# Exploring a minibinder interface with the ribonuclease P protein

The target is the protein component of ribonuclease P from Alphaproteobacteria, part of the enzyme that trims precursor tRNAs. The binding site spans helices, strands and loops, with hydrophobic patches set among basic side chains.

Target sequence: MPAQDTSSAQHSASRSVSKAELRRLIRRRDFLRLAASGIRAARPGLVLQAAPRPASTSEGGASEHEIGVGFTTTRKLGKAVTRNRIRRRLREAARLVLADAARPGTDYVLIGRKTTLDRSFGDLCRDLRSALEQVHRRLDRDGSNDKQRARR

Starting 63-residue minibinder: PPEFVAFPADDGALYVPRSYAEETMRRLGITEEELEALQKGELPELMQKFMDTYAEVINEREQ

Predicted complex (target, then binder):
């Protein structure tokens, strides 16, 4: 008799990530807001910042199903070709990982490091997933502590 | 003093909160003159060390 394993249960996760829209963060104010959030994690392949999306974003209004993602790296991390490769790897990792692991109504910034190129792509994606878990735990902790931060 | 230290980046600026930048500077012995040079996009090897140390500060503070 075949074992009745839970292998089919692994497909239920893909339904939870459908319809999430990734929007590119490009404005300075968004990068400043992400830097100010206090929610960040560092991994060998990147630094990740996270913050809830503002409810009153004037461009198109805030949507609780939208996800913002920005990318940055210092101009002196290397030659232009090297920096373009870092940004490409970060964008590809984000496209793969955020599709199922990002939280709607949240913005993220991925910061490149010199080691972004030195990681295998699989390790870079694991770095991003691990960083996401950490920042999501911080977002959840801050949310459950809203009694102390209810005033605006 | 500003709440952030800004470094040149291809898609804008990298913003580092001042308290993190100050701790990073302290660990590396970065002078104010060197910080100004970093903010102008100079001293690329020092900028790489800055980013590595900044990541360590993040890990220690954010656990």
């Amino acid at each position: 008799m075949p074992a009745q394993d839970t292998s089919s249960a692994q497909h239920s996760a893909s339904r939870s990530v459908s319809k999430a829209e990734l929007r590119r963060l490009i404005r300075r104010r968004d990068f400043l807001r992400l830097a100010a959030s206090g929610i960040r994690a560092a991994r060998p392949g990147l630094v990740l910042q996270a913050a809830p999306r503002p409810a009153s974003t004037s461009e198109g209004g805030a949507s609780e199903h939208e996800i913002g993602v920005g990318f940055t790296t210092t101009r002196k991390l290397g030659k232009a070709v090297t920096r373009n490769r870092i940004r490409r790897r970060l964008r590809e990792a984000a496209r793969l990982v955020l599709a199922d692991a990002a939280r709607p109504g949240t913005d993220y910034v991925l910061i490149g490091r010199k080691t972004t190129l030195d990681r295998s792509f699989g390790d870079l994606c694991r770095d991003l997933r691990s960083a996401l878990e950490q920042v999501h735990r911080r977002l959840d902790r801050d949310g459950s502590n809203d009694k102390q931060r209810a005033r605006r | 003093p500003p709440e952030f230290v800004a470094f040149p980046a291809d898609d804008g600026a990298l913003y580092v909160p001042r308290s993190y930048a100050e701790e990073t500077m302290r660990r590396l012995g970065i002078t104010e003159e060197e910080l100004e040079a970093l903010q102008k996009g100079e001293l690329p090897e020092l900028m790489q060390k800055f980013m590595d140390t900044y990541a360590e500060v993040i890990n220690e503070r954010e656990q």

Every structure and binding outcome here comes from prediction, and none from measurement. Each variant is built on and compared with the template, the best design so far. Substitutions always refer to the binder.

## The binder's strands and third helix

F7N replaces Phe7, a first-strand residue that only grazes target Thr74. Predicted binding is much weaker, and the variant cannot be placed reliably on the target. So slight a contact does not explain this; the ring may instead support the binder's own fold.

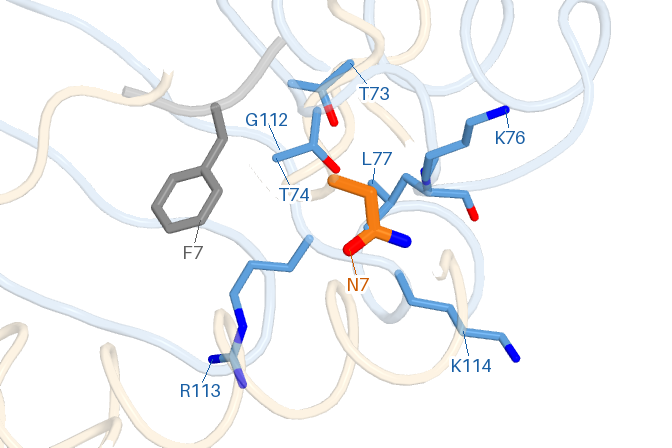
F7N laid onto the template's pose near target Thr74, Lys76 and Arg113, with the old side chain gray, the new one orange and target residues blue. These views use one predicted model apiece and draw its polar contacts as dashes; a bond that most other predictions lack is treated as absent in the text.

V16I enlarges Val16, a second-strand residue with no consistent target contact. The score is essentially unchanged, and the template stays. Isoleucine also remains clear of the target, and the similar branched side chain seems tolerated.

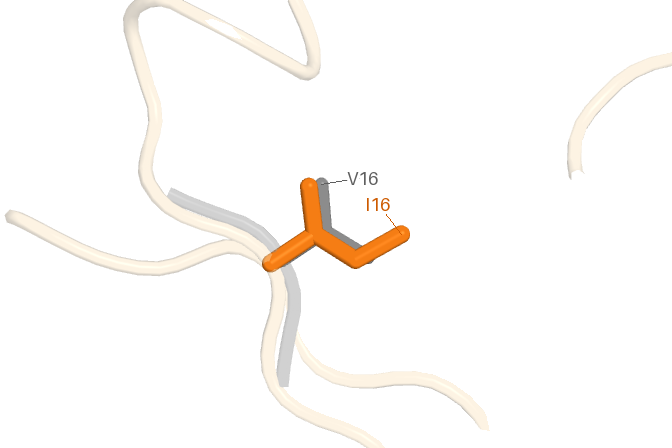
V16I, with no target residue close enough to draw.

P44G removes the third-helix proline that rests against target Lys76. This is computed to be favorable, and the variant becomes the template. Glycine hardly reaches Lys76, so the gain may come from a less constrained backbone.

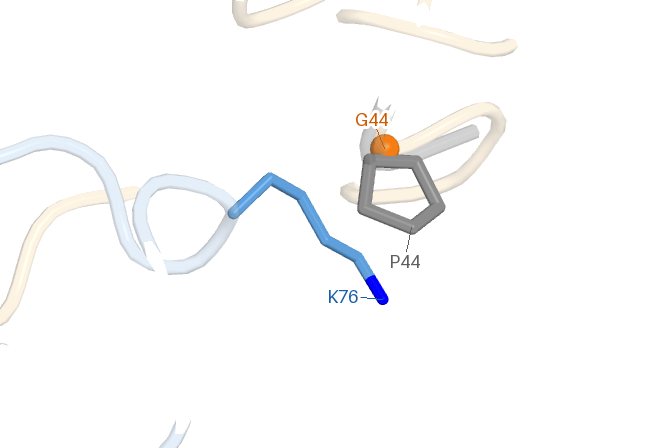
P44G beside target Lys76.

F4Y adds a hydroxyl to first-strand Phe4, which lies against target Leu32, Ala35 and Ala36. Predicted binding is about the same, so Phe4 stays. Tyrosine keeps only the Leu32 contact, suggesting that the alanine contacts contribute little here.

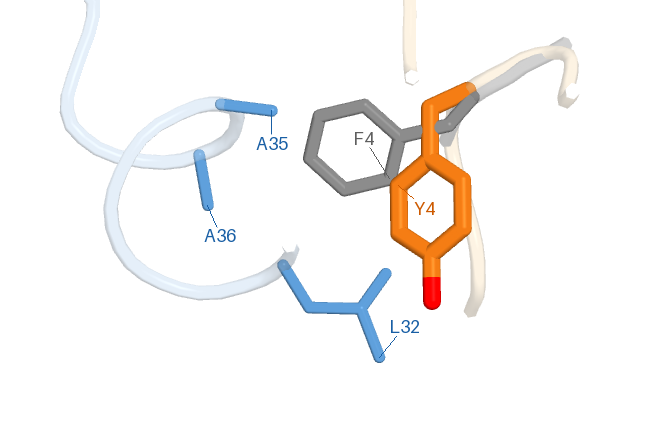
F4Y with target Leu32, Ala35 and Ala36.

## The loop between the strands and its surroundings

D10P alters loop residue Asp10, which hydrogen-bonds backbone to backbone with target Thr73 and forms salt bridges with Arg75, Arg83 and Arg87. The substitution is expected to reduce affinity sharply. Proline touches Thr73 and Arg83 but loses the polar bonds, and binder Leu14 and Met47 lose contact with target Thr74 and Lys76, respectively. Its rigid ring and missing amide hydrogen probably disrupt the backbone pairing.

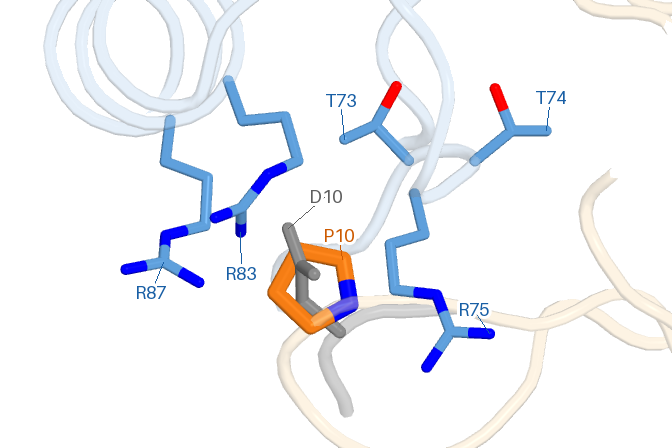
D10P with target Thr73, Arg75, Arg83 and Arg87.

F4M and G44W together change Phe4, on the target's Leu32 patch, and Gly44, just within reach of target Lys76. The pair is inferior by the score and is dropped. Methionine preserves the contacts of Phe4 and tryptophan leans on Lys76, but binder Met47 leaves target Thr74. The large ring may displace the helix, though neither substitution is tested alone.

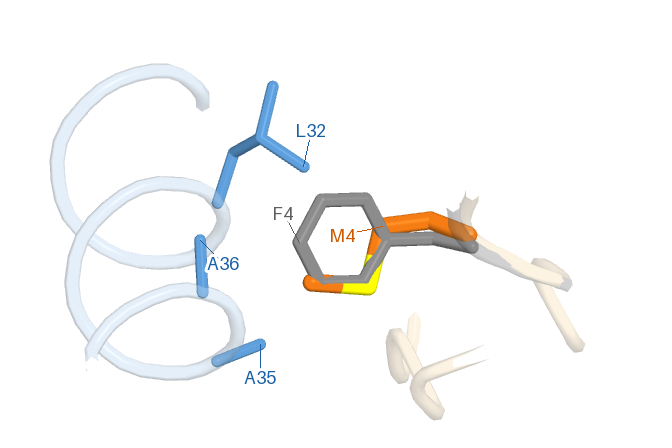
F4M with target Leu32, Ala35 and Ala36.

D10F and P17R replace Asp10, with its bonds to target Thr73 and the arginines, and second-strand Pro17, which contacts target Arg40. The result is computed to be highly unfavorable, and no dependable binding arrangement emerges. Either burying polar groups under a ring or setting arginine beside arginine could be responsible.

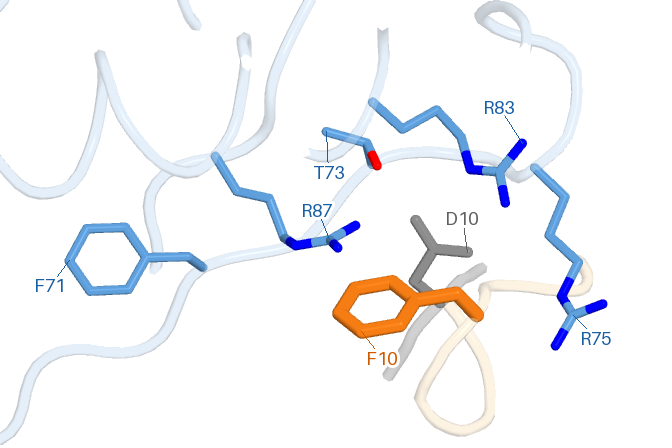
D10F laid onto the template's pose near target Thr73, Arg75, Arg83 and Arg87.

A9I enlarges loop residue Ala9, which skims the target from Thr72 to Arg75. Predicted binding is far weaker. Isoleucine presses against Thr72, Thr73 and Thr74, but the Asp10 backbone bond disappears, as do the Leu14 contact with target Thr74 and the Met47 contact with target Lys76. The added bulk probably wedges the chains apart.

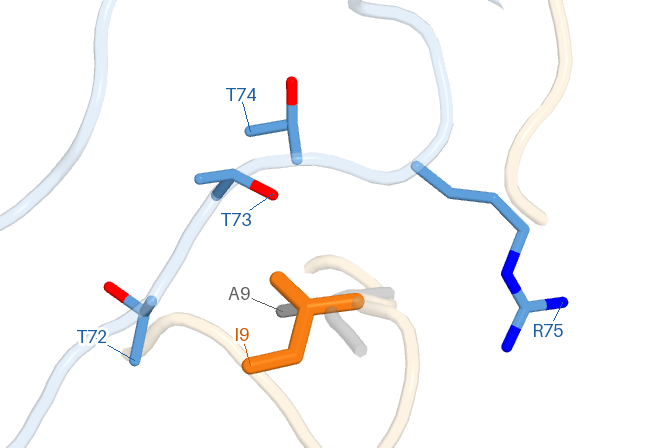
A9I along target Thr72 to Arg75.

L14A and Y15N shrink neighbors in the second strand. Leu14 contacts target Thr74 and Ile111, while Tyr15 hydrogen-bonds to target Arg28 and lies against Phe31 and Leu32. Together they are expected to reduce affinity greatly. The binder shifts to a different pose, with Ala14 on Leu32 and Asn15 brushing Ala36. The larger side chains likely anchor the strand, though their separate roles are unresolved.

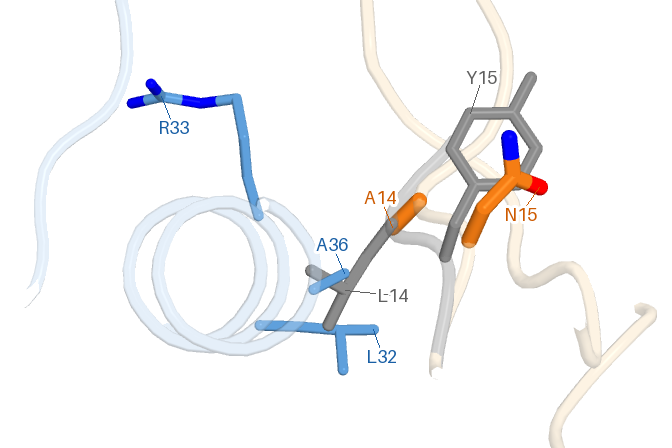
L14A and Y15N near target Leu32, Arg33 and Ala36, with the old binder laid onto the new pose.

## The third helix and the strand–loop face

A13P and N59A change loop residue Ala13, which has no lasting target contact, and third-helix Asn59, which lightly touches target Ala42 and Arg43. The variant is superior by the score and becomes the template. Pro13 meets target Arg28, and Ala59 stays near Ala42. Binder Gln48 and Ala55 also gain contacts with target Leu77 and Arg113, respectively. A stiffer loop or a more stable helix could explain the gain.

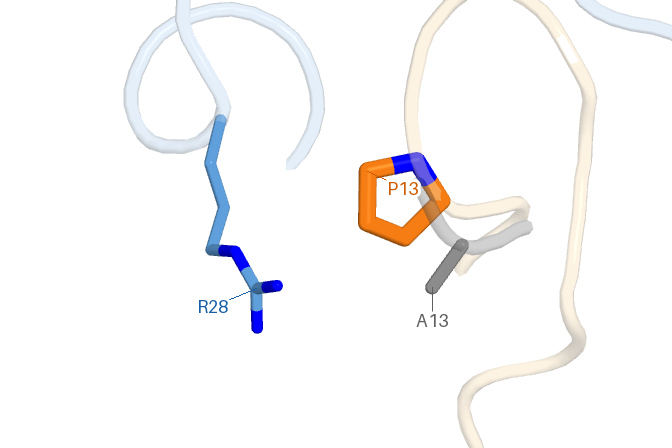
A13P beside target Arg28.

D52G and A55G remove third-helix side chains that meet target Arg113, Asp52 through a salt bridge and Ala55 through nonpolar contact. Predicted binding becomes much weaker. The glycines scarcely reach Arg113, and they may also loosen the helix.

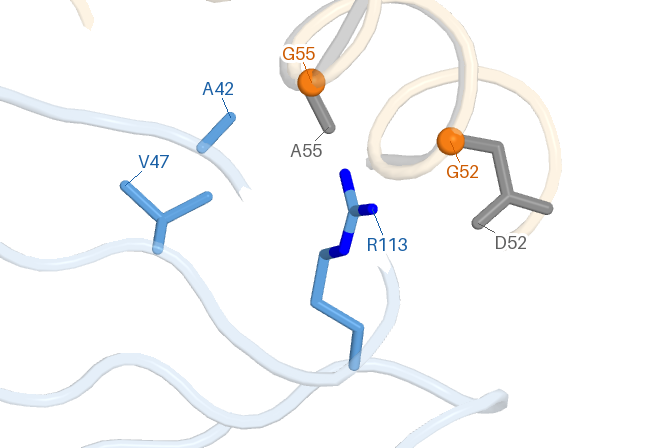
D52G and A55G near target Ala42, Val47 and Arg113.

A9N and E62D alter Ala9, beside target Thr72 to Arg75, and Glu62 in the tail, which forms salt bridges with target Arg40 and Arg138 and a backbone hydrogen bond to Gln134. The combination is computed to be unfavorable. Asn9 hydrogen-bonds to Thr72 and Thr73, but binder Pro8 and Asp10 lose their backbone pairing and Leu14 leaves target Thr74. The shorter Asp62 loses Arg138. Crowding at position 9 would echo A9I, although either substitution may contribute.

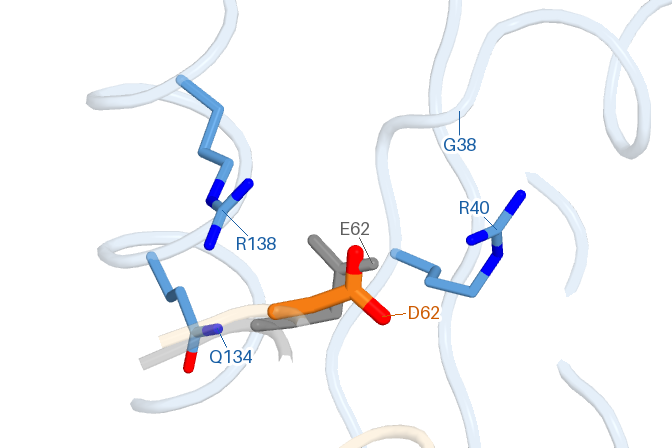
E62D with target Arg40, Gln134 and Arg138.

## The first helix and first strand

T24I changes Thr24, a first-helix residue without persistent target contact. Predicted affinity falls steeply, and the binder's placement becomes uncertain. Interface contacts offer no explanation; an effect on the fold is possible.

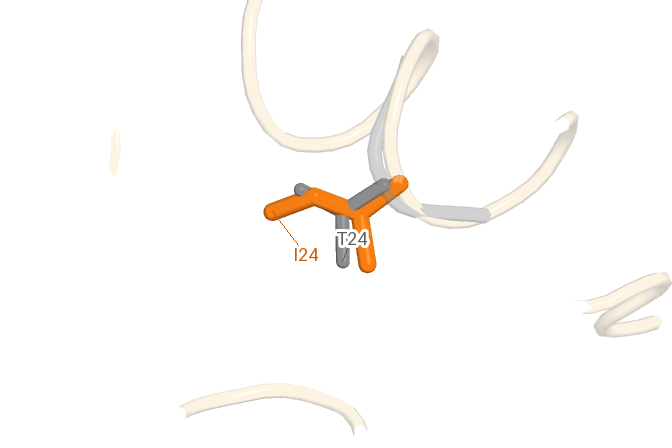
T24I laid onto the template's pose, with no target residue close enough to draw.

F4V shrinks Phe4, still lying against target Leu32, Ala35 and Ala36. The substitution is expected to enhance affinity and is carried into the template. Valine keeps Leu32 and Ala36, while the backbones of binder Gly12 and Pro13 gain hydrogen bonds to target Phe71 and Thr72, respectively. Binder Tyr20 loses its hydrogen bond to target Arg40, and Met51 and Ala55 lose contacts. A compact, strand-favoring residue may let the nearby loop settle closer.

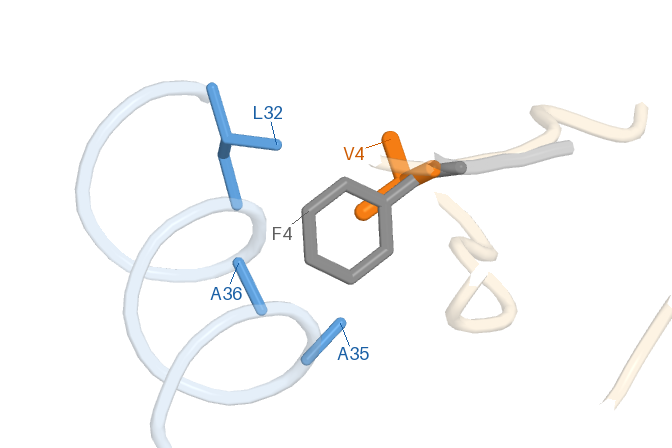
F4V with target Leu32, Ala35 and Ala36.

## Acidic residues facing basic patches

E42Y and E62W put aromatic rings in place of loop residue Glu42, which grazes target Lys76, and Glu62, which contacts target Arg40, Gln134 and Arg138. Predicted binding is weaker. Tyr42 gains nothing, and Trp62 retains only a faint contact with Arg138. Losing negative charge against this basic surface is a plausible cause.

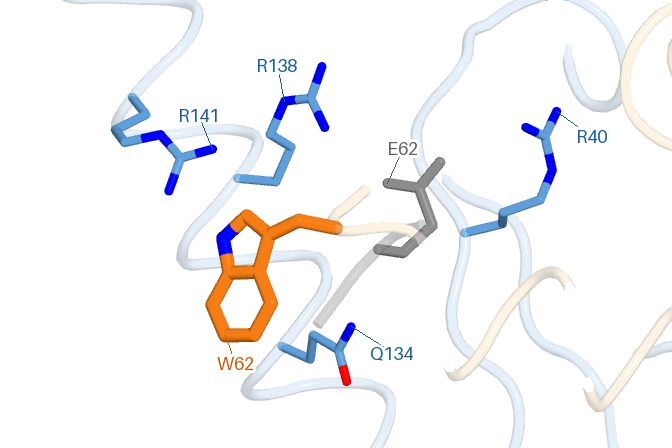
E62W with target Arg40, Gln134 and Arg138.

D10Q and D11E change Asp10, now bonded to target Thr73, Arg75 and Arg83, and Asp11, which forms a salt bridge with target Arg87. The score hardly moves, and the template stands. Gln10 keeps the Thr73 backbone bond and hydrogen-bonds to Arg83 and Asn84. Glu11 touches Phe71 and Arg87 and forms salt bridges with Arg24 and Arg91. Charge at position 10 therefore seems replaceable, at least alongside Glu11.

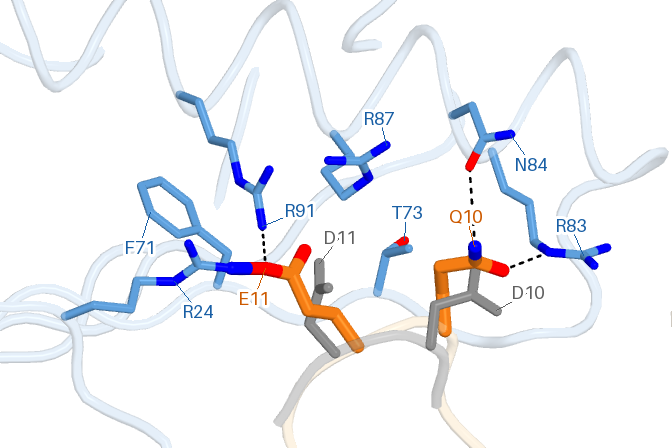
D10Q and D11E with target Arg24, Thr73, Arg83, Asn84, Arg87 and Arg91.

## What this target asks of a binder

The best design carries F4V, A13P, P44G and N59A. Its predicted binding is far stronger than that of the starting design, and its interface is modelled with confidence.

Final sequence: PPEVVAFPADDGPLYVPRSYAEETMRRLGITEEELEALQKGELGELMQKFMDTYAEVIAEREQ

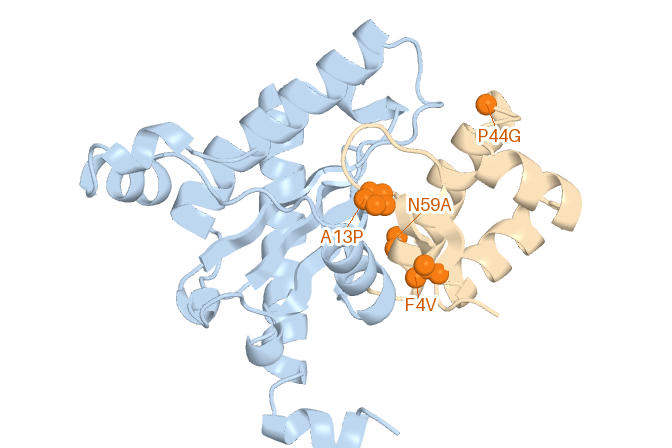
The final complex, with the target pale blue, the binder pale orange and side chains that differ from the start shown as orange spheres.

The predictions favor a binder loop, residues 8 to 13, whose backbone hydrogen-bonds along target Phe71 to Arg75. It works best with small Ala9 and a polar residue at position 10. Around it, compact Val4 suits target Leu32 and Ala36, Leu14 covers Thr74 and Ile111, and Tyr15 covers Phe31 and Leu32. Binder Met47 and Ile58 extend the nonpolar contact, though neither is varied. Acidic residues at binder positions 11, 52 and 62 complement the target's arginines. Gly44 is preferred to proline, and Pro13 and Ala59 are favored as a pair.

The predictions argue against bulk at position 9, proline at 10, shrinking Leu14 and Tyr15 together, and paired glycines at 52 and 55. They also favor keeping Phe7 and Thr24, even though these make little or no contact with the target.